The target is a bacterial protein of the MmcQ/YjbR family of DNA-binding proteins. Its binding site is mostly helical, with adjoining loops, and mixes charged, polar and hydrophobic side chains.

Target sequence: MPTNNFPFDLVRKLAMTLPNVVEGTVHGAPSWKLNGKLLACQAVHKSAEPNSLLVKMSPADRKQLLSAEPDTYYVTEHYANASVILVRLDQINSKALKSLLKTSWLFLSEE

The starting binder is an antibody Fv: VH: QVQLVQSGAEVRKPGASVKVSCKASGDSFSKSSFSWVRQAPGQGLEWMGSIVPIFGTAAYAQKFQGRVTITADESTSTAYMELSSLRSEDTAIYYCARTSYYSSFFESWGKGTLVTVSS VL: DIQMTQSPSTLSASIGDRVTITCRASEGIYKQLAWYQQKPGKAPKLLIYKASNLQSGAPSRFSGSGSGTDFTLTISSLQPDDFATYYCQQIFDEVSTFGGGTKLEIK

This is the structural model for those sequences.
Amino acid sequence: MPTNNFPFDLVRKLAMTLPNVVEGTVHGAPSWKLNGKLLACQAVHKSAEPNSLLVKMSPADRKQLLSAEPDTYYVTEHYANASVILVRLDQINSKALKSLLKTSWLFLSEE
Amino acid sequence: QVQLVQSGAEVRKPGASVKVSCKASGDSFSKSSFSWVRQAPGQGLEWMGSIVPIFGTAAYAQKFQGRVTITADESTSTAYMELSSLRSEDTAIYYCARTSYYSSFFESWGKGTLVTVSS
Amino acid sequence: DIQMTQSPSTLSASIGDRVTITCRASEGIYKQLAWYQQKPGKAPKLLIYKASNLQSGAPSRFSGSGSGTDFTLTISSLQPDDFATYYCQQIFDEVSTFGGGTKLEIK
Repeated sequence: MPTNNFPFDLVRKLAMTLPNVVEGTVHGAPSWKLNGKLLACQAVHKSAEPNSLLVKMSPADRKQLLSAEPDTYYVTEHYANASVILVRLDQINSKALKSLLKTSWLFLSEE
Repeated sequence: QVQLVQSGAEVRKPGASVKVSCKASGDSFSKSSFSWVRQAPGQGLEWMGSIVPIFGTAAYAQKFQGRVTITADESTSTAYMELSSLRSEDTAIYYCARTSYYSSFFESWGKGTLVTVSS
Repeated sequence: DIQMTQSPSTLSASIGDRVTITCRASEGIYKQLAWYQQKPGKAPKLLIYKASNLQSGAPSRFSGSGSGTDFTLTISSLQPDDFATYYCQQIFDEVSTFGGGTKLEIK
């Protein structure tokens, strides 16, 4: 695979600024976990678009994001009943991505 | 529908500091992003910095790094910008602007606070 | 910080004209660019977000285009209400920046 460093290099940089986040892999793709719980990973399921990030997200925040920024955030039928959201990395900026990852971190910290 | 109410006009001498407030109503304060943008008389817009109150960490333009401090008080739904070591070229209208924390487009603007720095 | 170069700085035009204002970023910002309109004594108003999306309530004669480093704001048929100063803003980086502005004046 050609290395398109921007989307996932930026995710790595921002995720690794969060306390107690550990980088790993899931199905050969980059992942980030907090205390053993998945925070985010490259979305590799066939229902996901290319360059998508899967992020752990409360159902309330997902509903808000899908409504407000439908060009950036989406969910597929495969993920409809999970507490996650899909992110089109070519549609998000670094400020929004940092905020999203930190929101996910807070959600997982309260579990 | 967010309304932003800024504190009143300020006059300061060179070398002093000024702190401008921006009180938000209508939407969740903690999950908003608040930015400070200034405009000197007859000049363009200058982005100074921003804060997301739930995270507490501010970002600053390089030009203002070391002189500006942006803070938020969730209990009063108020964002603050403090500019130190004032000079005459800091005379400007200072706007606060707000967007949701997952976006950077300024959907709401305060009316501005005139800060005049004169000797 | 990413620099935004906006041109022209002043543009004179007549009612009914097609007007084009450009903005160039010092590095690629994808489509993470906004356009604002500002009238004297007033705060700026958002017109266009993500380079090409018209803000709710903005007149349909405004359109935006571009990606990467080069962006354009177009007014298809200039109206009296459109005489104002226009600013682009990159919102790709956490540290945001504005272009220098374009003052659109009546010819």

Numbering runs sequentially along each chain. Binder residues are marked heavy-chain or light-chain, and all others belong to the target. Structures and outcomes alike come from computation, not from an assay. Each step is compared with the reference, the best design up to that point.

## Step 1: heavy-chain 102 and light-chain 92

With heavy-chain p.Tyr102Phe and light-chain p.Phe92Gln, predicted recognition of the target is better. Without its hydroxyl, the CDR-H3 ring stays against Leu65 and trades Ala68 for Leu100, plausibly suiting these hydrophobic neighbours. The CDR-L3 glutamine gives up contact with Phe6 but keeps the main-chain hydrogen bonds to Ser94. Neither replacement can be credited alone, and both enter the reference.

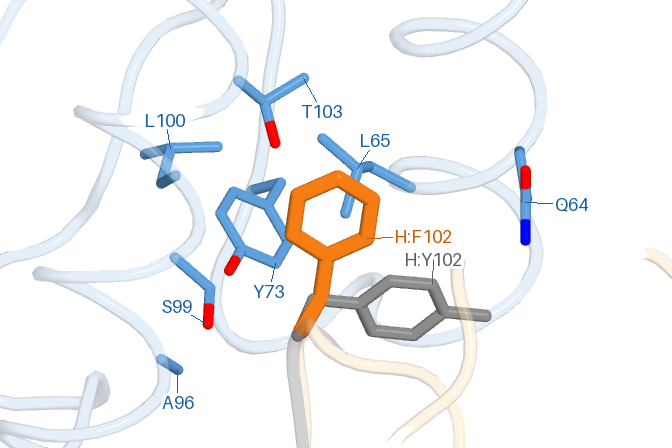
Heavy-chain p.Tyr102Phe near Leu65 and Leu100, with the old side chain gray, the new one orange and target residues blue. Throughout, dashed lines are the polar contacts of just the one model drawn; the text counts only contacts that most of the models share.

## Step 2: heavy-chain 104 and light-chain 32

Heavy-chain p.Ser104Trp and light-chain p.Gln32Leu send predicted binding far below the reference. The serine donates or accepts a hydrogen bond at Asn93, while the glutamine rests against Asn93 and bonds to the Gln91 backbone. The variant cannot be placed reliably on the target, so crowding and lost polar contacts are only possible explanations. The pair is dropped.

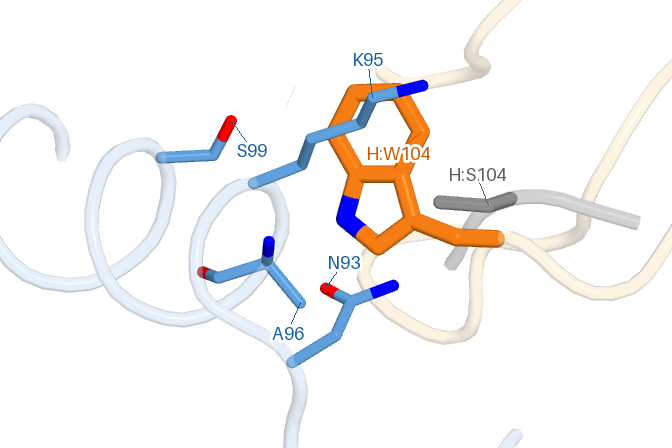
Heavy-chain p.Ser104Trp with Asn93, Lys95 and Ala96.

## Step 3: light-chain 93

Think of light-chain p.Asp93Leu as neutral for predicted binding. Aspartate and leucine both merely graze Ser94, suggesting that charge matters little at this CDR-L3 position. The reference keeps aspartate.

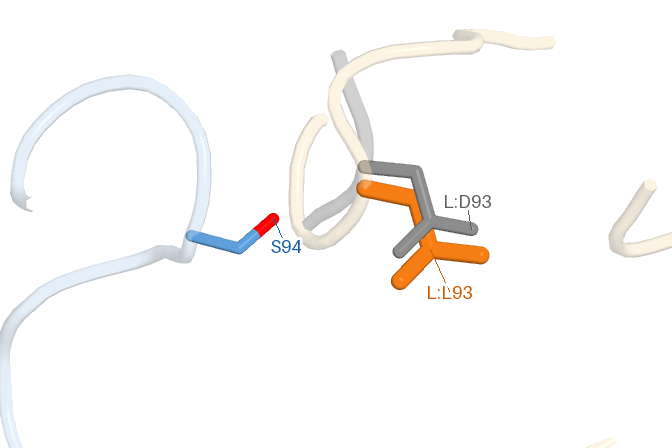
Light-chain p.Asp93Leu beside Ser94.

## Step 4: heavy-chain 33

When heavy-chain p.Ser33Arg goes into the binder, predicted affinity falls. The CDR-H1 serine hydrogen-bonds to Lys95. Arginine lies against that lysine and reaches Ser99 with a hydrogen bond, but brings like charges together, which probably outweighs the gain. Serine stays.

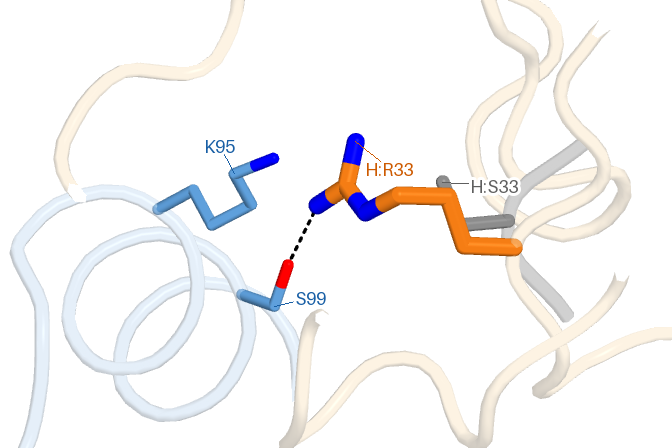
Heavy-chain p.Ser33Arg with Lys95 and Ser99.

## Step 5: heavy-chain 31

In the heavy-chain p.Lys31His variant, modelled recognition is poorer. The CDR-H1 lysine forms a salt bridge with Asp61, which histidine hardly reaches. A shorter, mostly uncharged side chain appears to be a poor partner for this carboxylate, and lysine is retained.

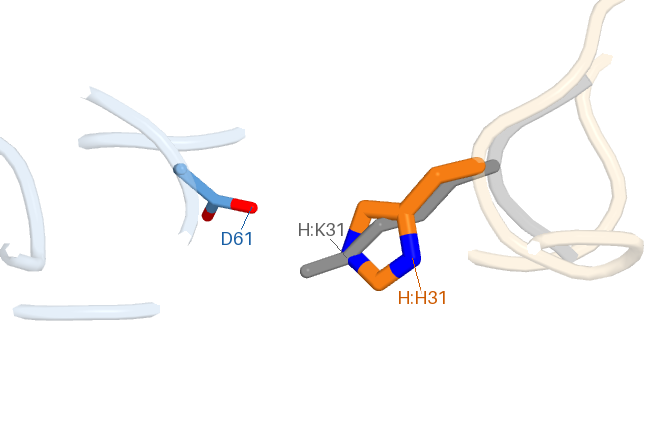
Heavy-chain p.Lys31His beside Asp61.

## Step 6: light-chain 30

Light-chain p.Tyr30Arg moves predicted binding up. In the reference, this CDR-L1 tyrosine only brushes Asn4 and Asn5. Arginine hydrogen-bonds to the backbone of Asp90 and Ile92; its length and several donor groups probably suit the carbonyl oxygens there. The variant becomes the reference.

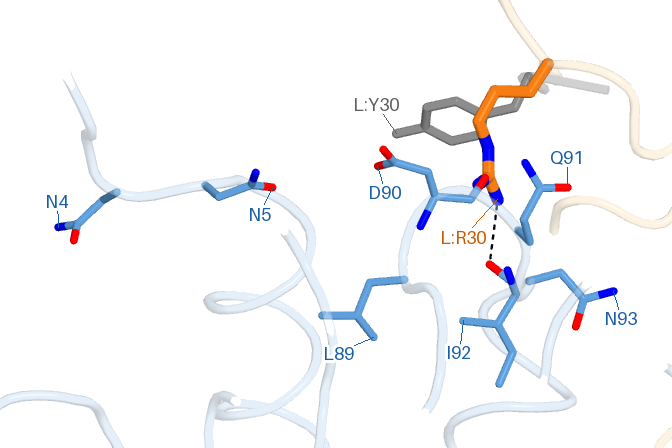
Light-chain p.Tyr30Arg with Asn4, Asn5, Asp90 and Ile92.

## Step 7: light-chain 32

Light-chain p.Gln32Asn amounts to a downgrade in predicted binding. The CDR-L1 glutamine bonds to the Gln91 backbone and to Asn93, against which it also lies. Asparagine offers the same amide on a stem one methylene shorter and keeps only a marginal contact with Asn93. Reach seems to matter, and glutamine stays.

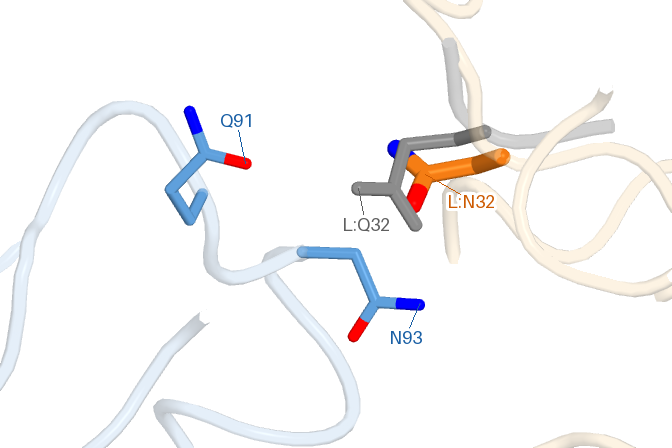
Light-chain p.Gln32Asn with Gln91 and Asn93.

## Step 8: heavy-chain 55

With heavy-chain p.Phe55Leu in the binder, predicted affinity rises. The CDR-H2 ring covers Ser99, Lys102 and Leu106, whereas leucine settles against Lys98 and Lys102, whose stems offer nonpolar surface. Elsewhere, heavy-chain Val52 meets Lys95, but light-chain Gln92 loses its bonds to Ser94. These mixed changes do not clearly explain the gain. Leucine is carried forward.

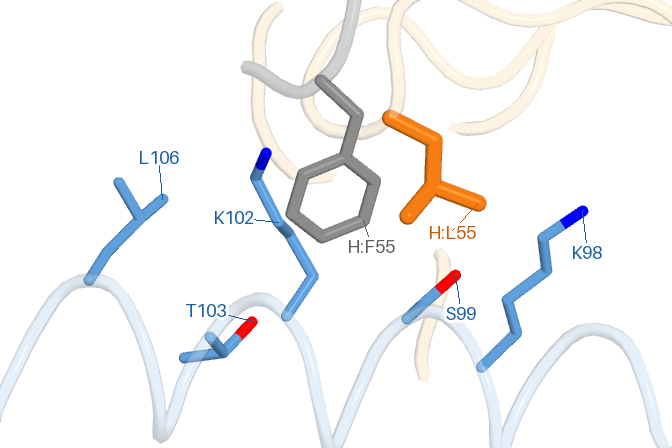
Heavy-chain p.Phe55Leu with Lys98, Ser99, Lys102 and Leu106.

## Step 9: heavy-chain 103 and light-chain 30

In the variant carrying heavy-chain p.Ser103Leu and light-chain p.Arg30Asn, predicted recognition is poorer. The CDR-H3 leucine leans on Ala68 and Glu69, where serine only skims Glu69. Asparagine, however, lacks arginine's bonds to the Asp90 and Ile92 backbone and scarcely meets Asp90. That loss is a plausible cause, though it is not isolated. Neither replacement is kept.

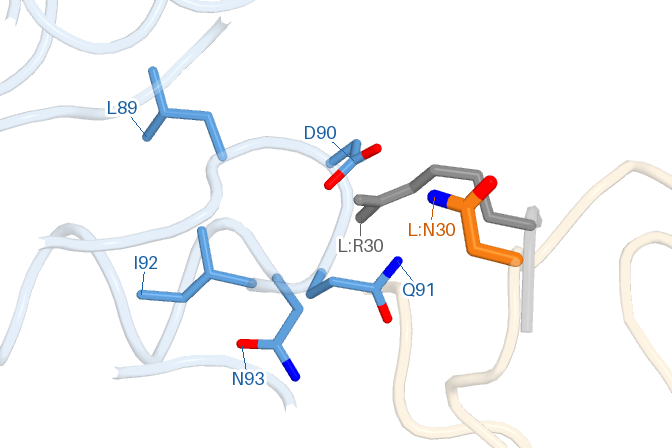
Light-chain p.Arg30Asn with Asp90 and Ile92.

## Step 10: heavy-chain 101

Heavy-chain p.Tyr101Asn leaves predicted binding about level. The CDR-H3 tyrosine lies on Ser99 and Thr103 and hydrogen-bonds to the latter. Asparagine loses Thr103 but stays against Ser99, adding a main-chain bond to it. New bonds from the backbone of heavy-chain Ser100 and Ser103 to Lys95, and from light-chain Asn53 to Asp71, may compensate for the missing ring. The reference is unchanged.

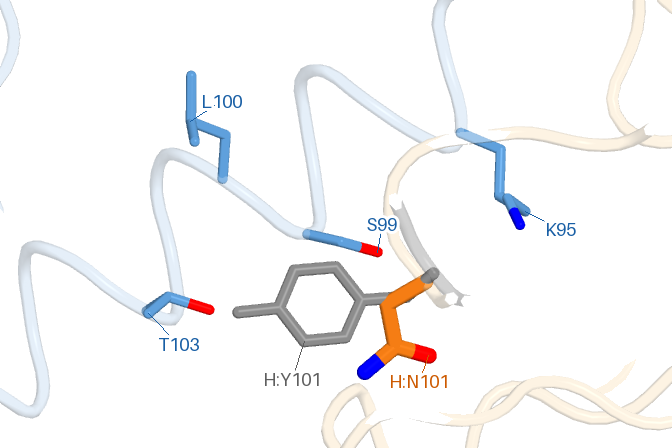
Heavy-chain p.Tyr101Asn with Lys95, Ser99 and Thr103.

## Step 11: heavy-chain 31

Think of heavy-chain p.Lys31Arg as an upgrade to predicted binding. The salt bridge with Asp61 persists, and heavy-chain Leu55 gains contact with Ser99. Arginine's broad guanidinium group may pair better with the carboxylate; together with the histidine result, this points to a long, positive side chain. Arginine joins the reference.

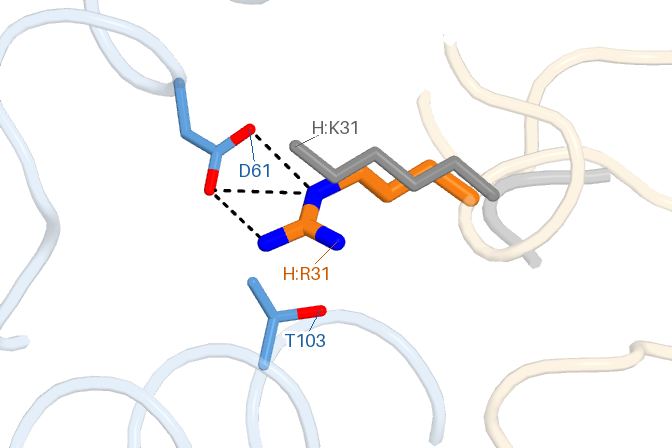
Heavy-chain p.Lys31Arg with Asp61 and Thr103.

## Step 12: heavy-chain 104 and light-chain 30

When heavy-chain p.Ser104Leu and light-chain p.Arg30His are introduced, predicted affinity falls steeply. Leucine presses against Asn93 but cannot supply serine's hydrogen bond. Histidine loses arginine's bonds to the Asp90 and Ile92 backbone, barely reaching Asp90. Both weaken the polar network on this stretch of the target, in unknown shares, and both are discarded.

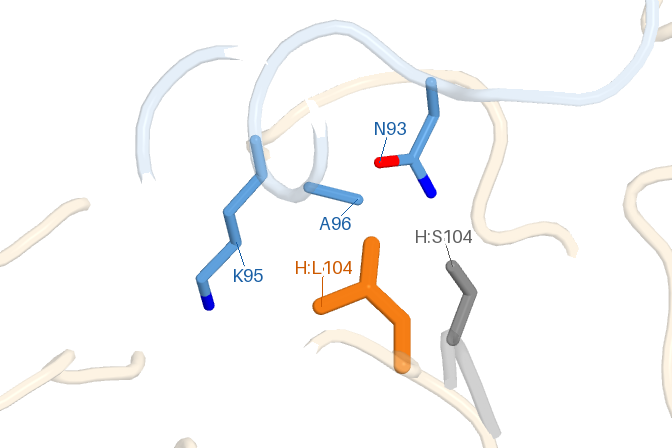
Heavy-chain p.Ser104Leu with Asn93, Lys95 and Ala96.

## Step 13: heavy-chain 33 and 105

With heavy-chain p.Ser33Pro and p.Phe105Leu, computed recognition is poorer. Proline touches Lys95 but has no hydroxyl to bond with it. The CDR-H3 leucine, like the phenylalanine, only grazes Glu69, and heavy-chain Tyr101 gains a bond to Asp61. The lost serine bond may be responsible, although either replacement could also alter loop shape. The reference stands.

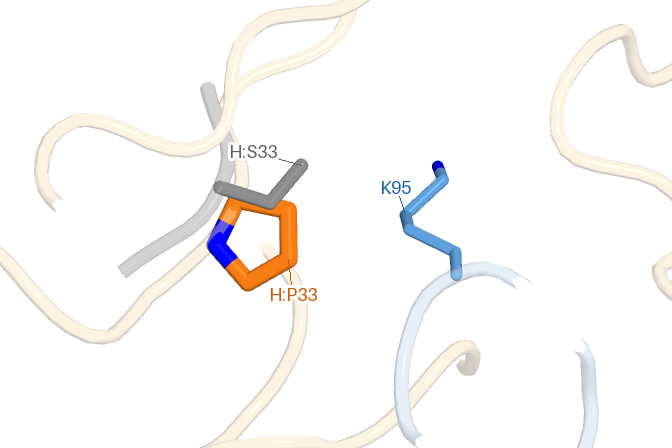
Heavy-chain p.Ser33Pro beside Lys95.

## Step 14: heavy-chain 99 and 104

Heavy-chain p.Thr99Tyr and p.Ser104Asn take predicted binding sharply down. In the reference, the threonine sits just within reach of Lys95 and the serine bonds to Asn93. Both CDR-H3 side chains grow and may crowd the interface, but no dependable bound structure emerges to show this. Neither is adopted.

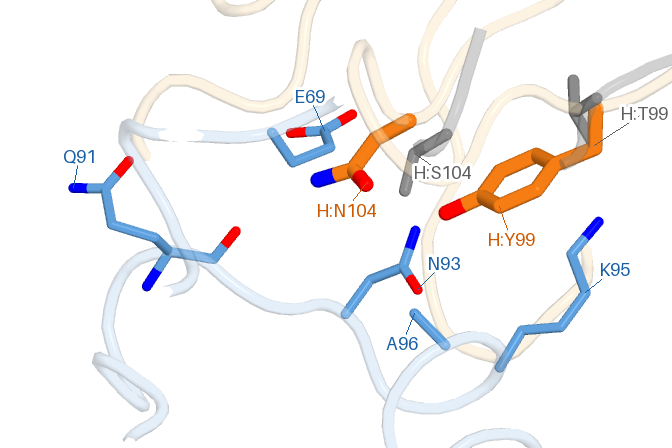
Heavy-chain p.Ser104Asn and p.Thr99Tyr, laid onto the earlier design's pose, with Glu69, Asn93 and Lys95.

## Step 15: heavy-chain 55 and 101

Together, heavy-chain p.Leu55Phe and p.Tyr101Met are an upgrade to predicted binding. The restored ring exchanges Lys98 for Leu106 while keeping Ser99 and Lys102. Methionine gives up tyrosine's contacts with Thr103, and its backbone bonds to Lys95 and Ser99. New hydrogen bonds also join heavy-chain Thr57 to Lys102, the heavy-chain Ser103 backbone to Lys95, and light-chain Gln32 to Asn93, while some packing is lost elsewhere.

Since leucine is favoured in step 8, the ring may depend on its surroundings, or methionine may supply the gain. Both replacements enter the reference.

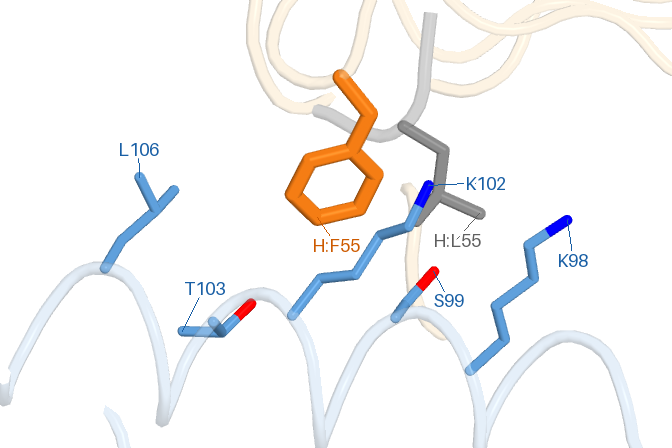
Heavy-chain p.Leu55Phe with Lys98, Ser99, Lys102 and Leu106.

## Step 16: heavy-chain 102 and light-chain 94

When heavy-chain p.Phe102Leu and light-chain p.Glu94Leu go into the binder, predicted affinity drops greatly. The heavy-chain leucine keeps Leu65, Ser99 and Leu100 but loses Thr103. The CDR-L3 leucine still touches Lys95, yet lacks glutamate's salt bridge with Lys98 and its main-chain bond to Ser94. Either loss could matter, and the pair is set aside.

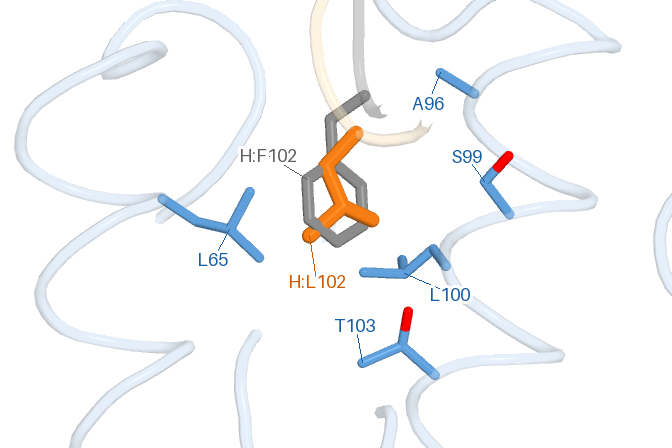
Heavy-chain p.Phe102Leu with Leu65, Ser99, Leu100 and Thr103.

## What the target asks of a binder

The best design is that of step 15, predicted to bind far better than the start, with a confidently modelled interface. It carries heavy-chain p.Lys31Arg, p.Tyr101Met and p.Tyr102Phe, and light-chain p.Tyr30Arg and p.Phe92Gln.

Final sequence: VH: QVQLVQSGAEVRKPGASVKVSCKASGDSFSRSSFSWVRQAPGQGLEWMGSIVPIFGTAAYAQKFQGRVTITADESTSTAYMELSSLRSEDTAIYYCARTSMFSSFFESWGKGTLVTVSS VL: DIQMTQSPSTLSASIGDRVTITCRASEGIRKQLAWYQQKPGKAPKLLIYKASNLQSGAPSRFSGSGSGTDFTLTISSLQPDDFATYYCQQIQDEVSTFGGGTKLEIK

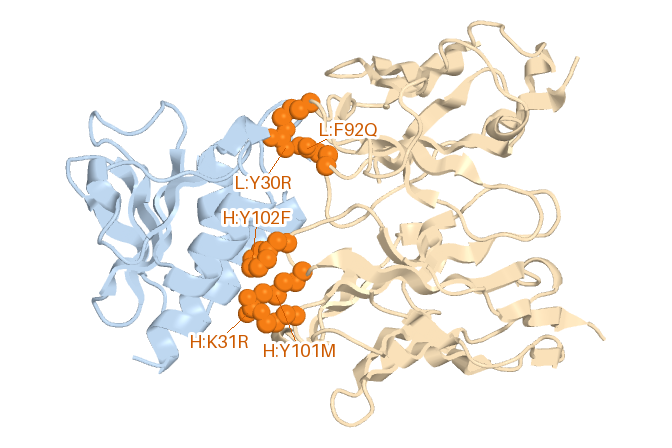
The final complex, with the target pale blue, the binder pale orange and side chains that differ from the start as orange spheres.

The predictions favour a polar network along target residues 89 to 95. Light-chain Arg30 and Gln32 supply long hydrogen-bond donors, while heavy-chain Ser33 and Ser104 offer small hydroxyl groups to Lys95 and Asn93. Charges are complementary: heavy-chain Arg31 faces Asp61, light-chain Glu94 faces Lys98, and the unvaried light-chain Lys50 faces Glu69.

Hydrophobic contact comes from heavy-chain Phe102 against Leu65 and Leu100, and from heavy-chain 55 near Lys102, where leucine or phenylalanine serves according to context. Heavy-chain 101 and light-chain 93 appear more tolerant.

The predictions argue against positive charge beside Lys95 and against shorter side chains at heavy-chain 31 or light-chain 32. On the evidence of paired replacements only, they also disfavour enlarging heavy-chain Ser104, shrinking heavy-chain Phe102, or giving up light-chain Arg30 or Glu94.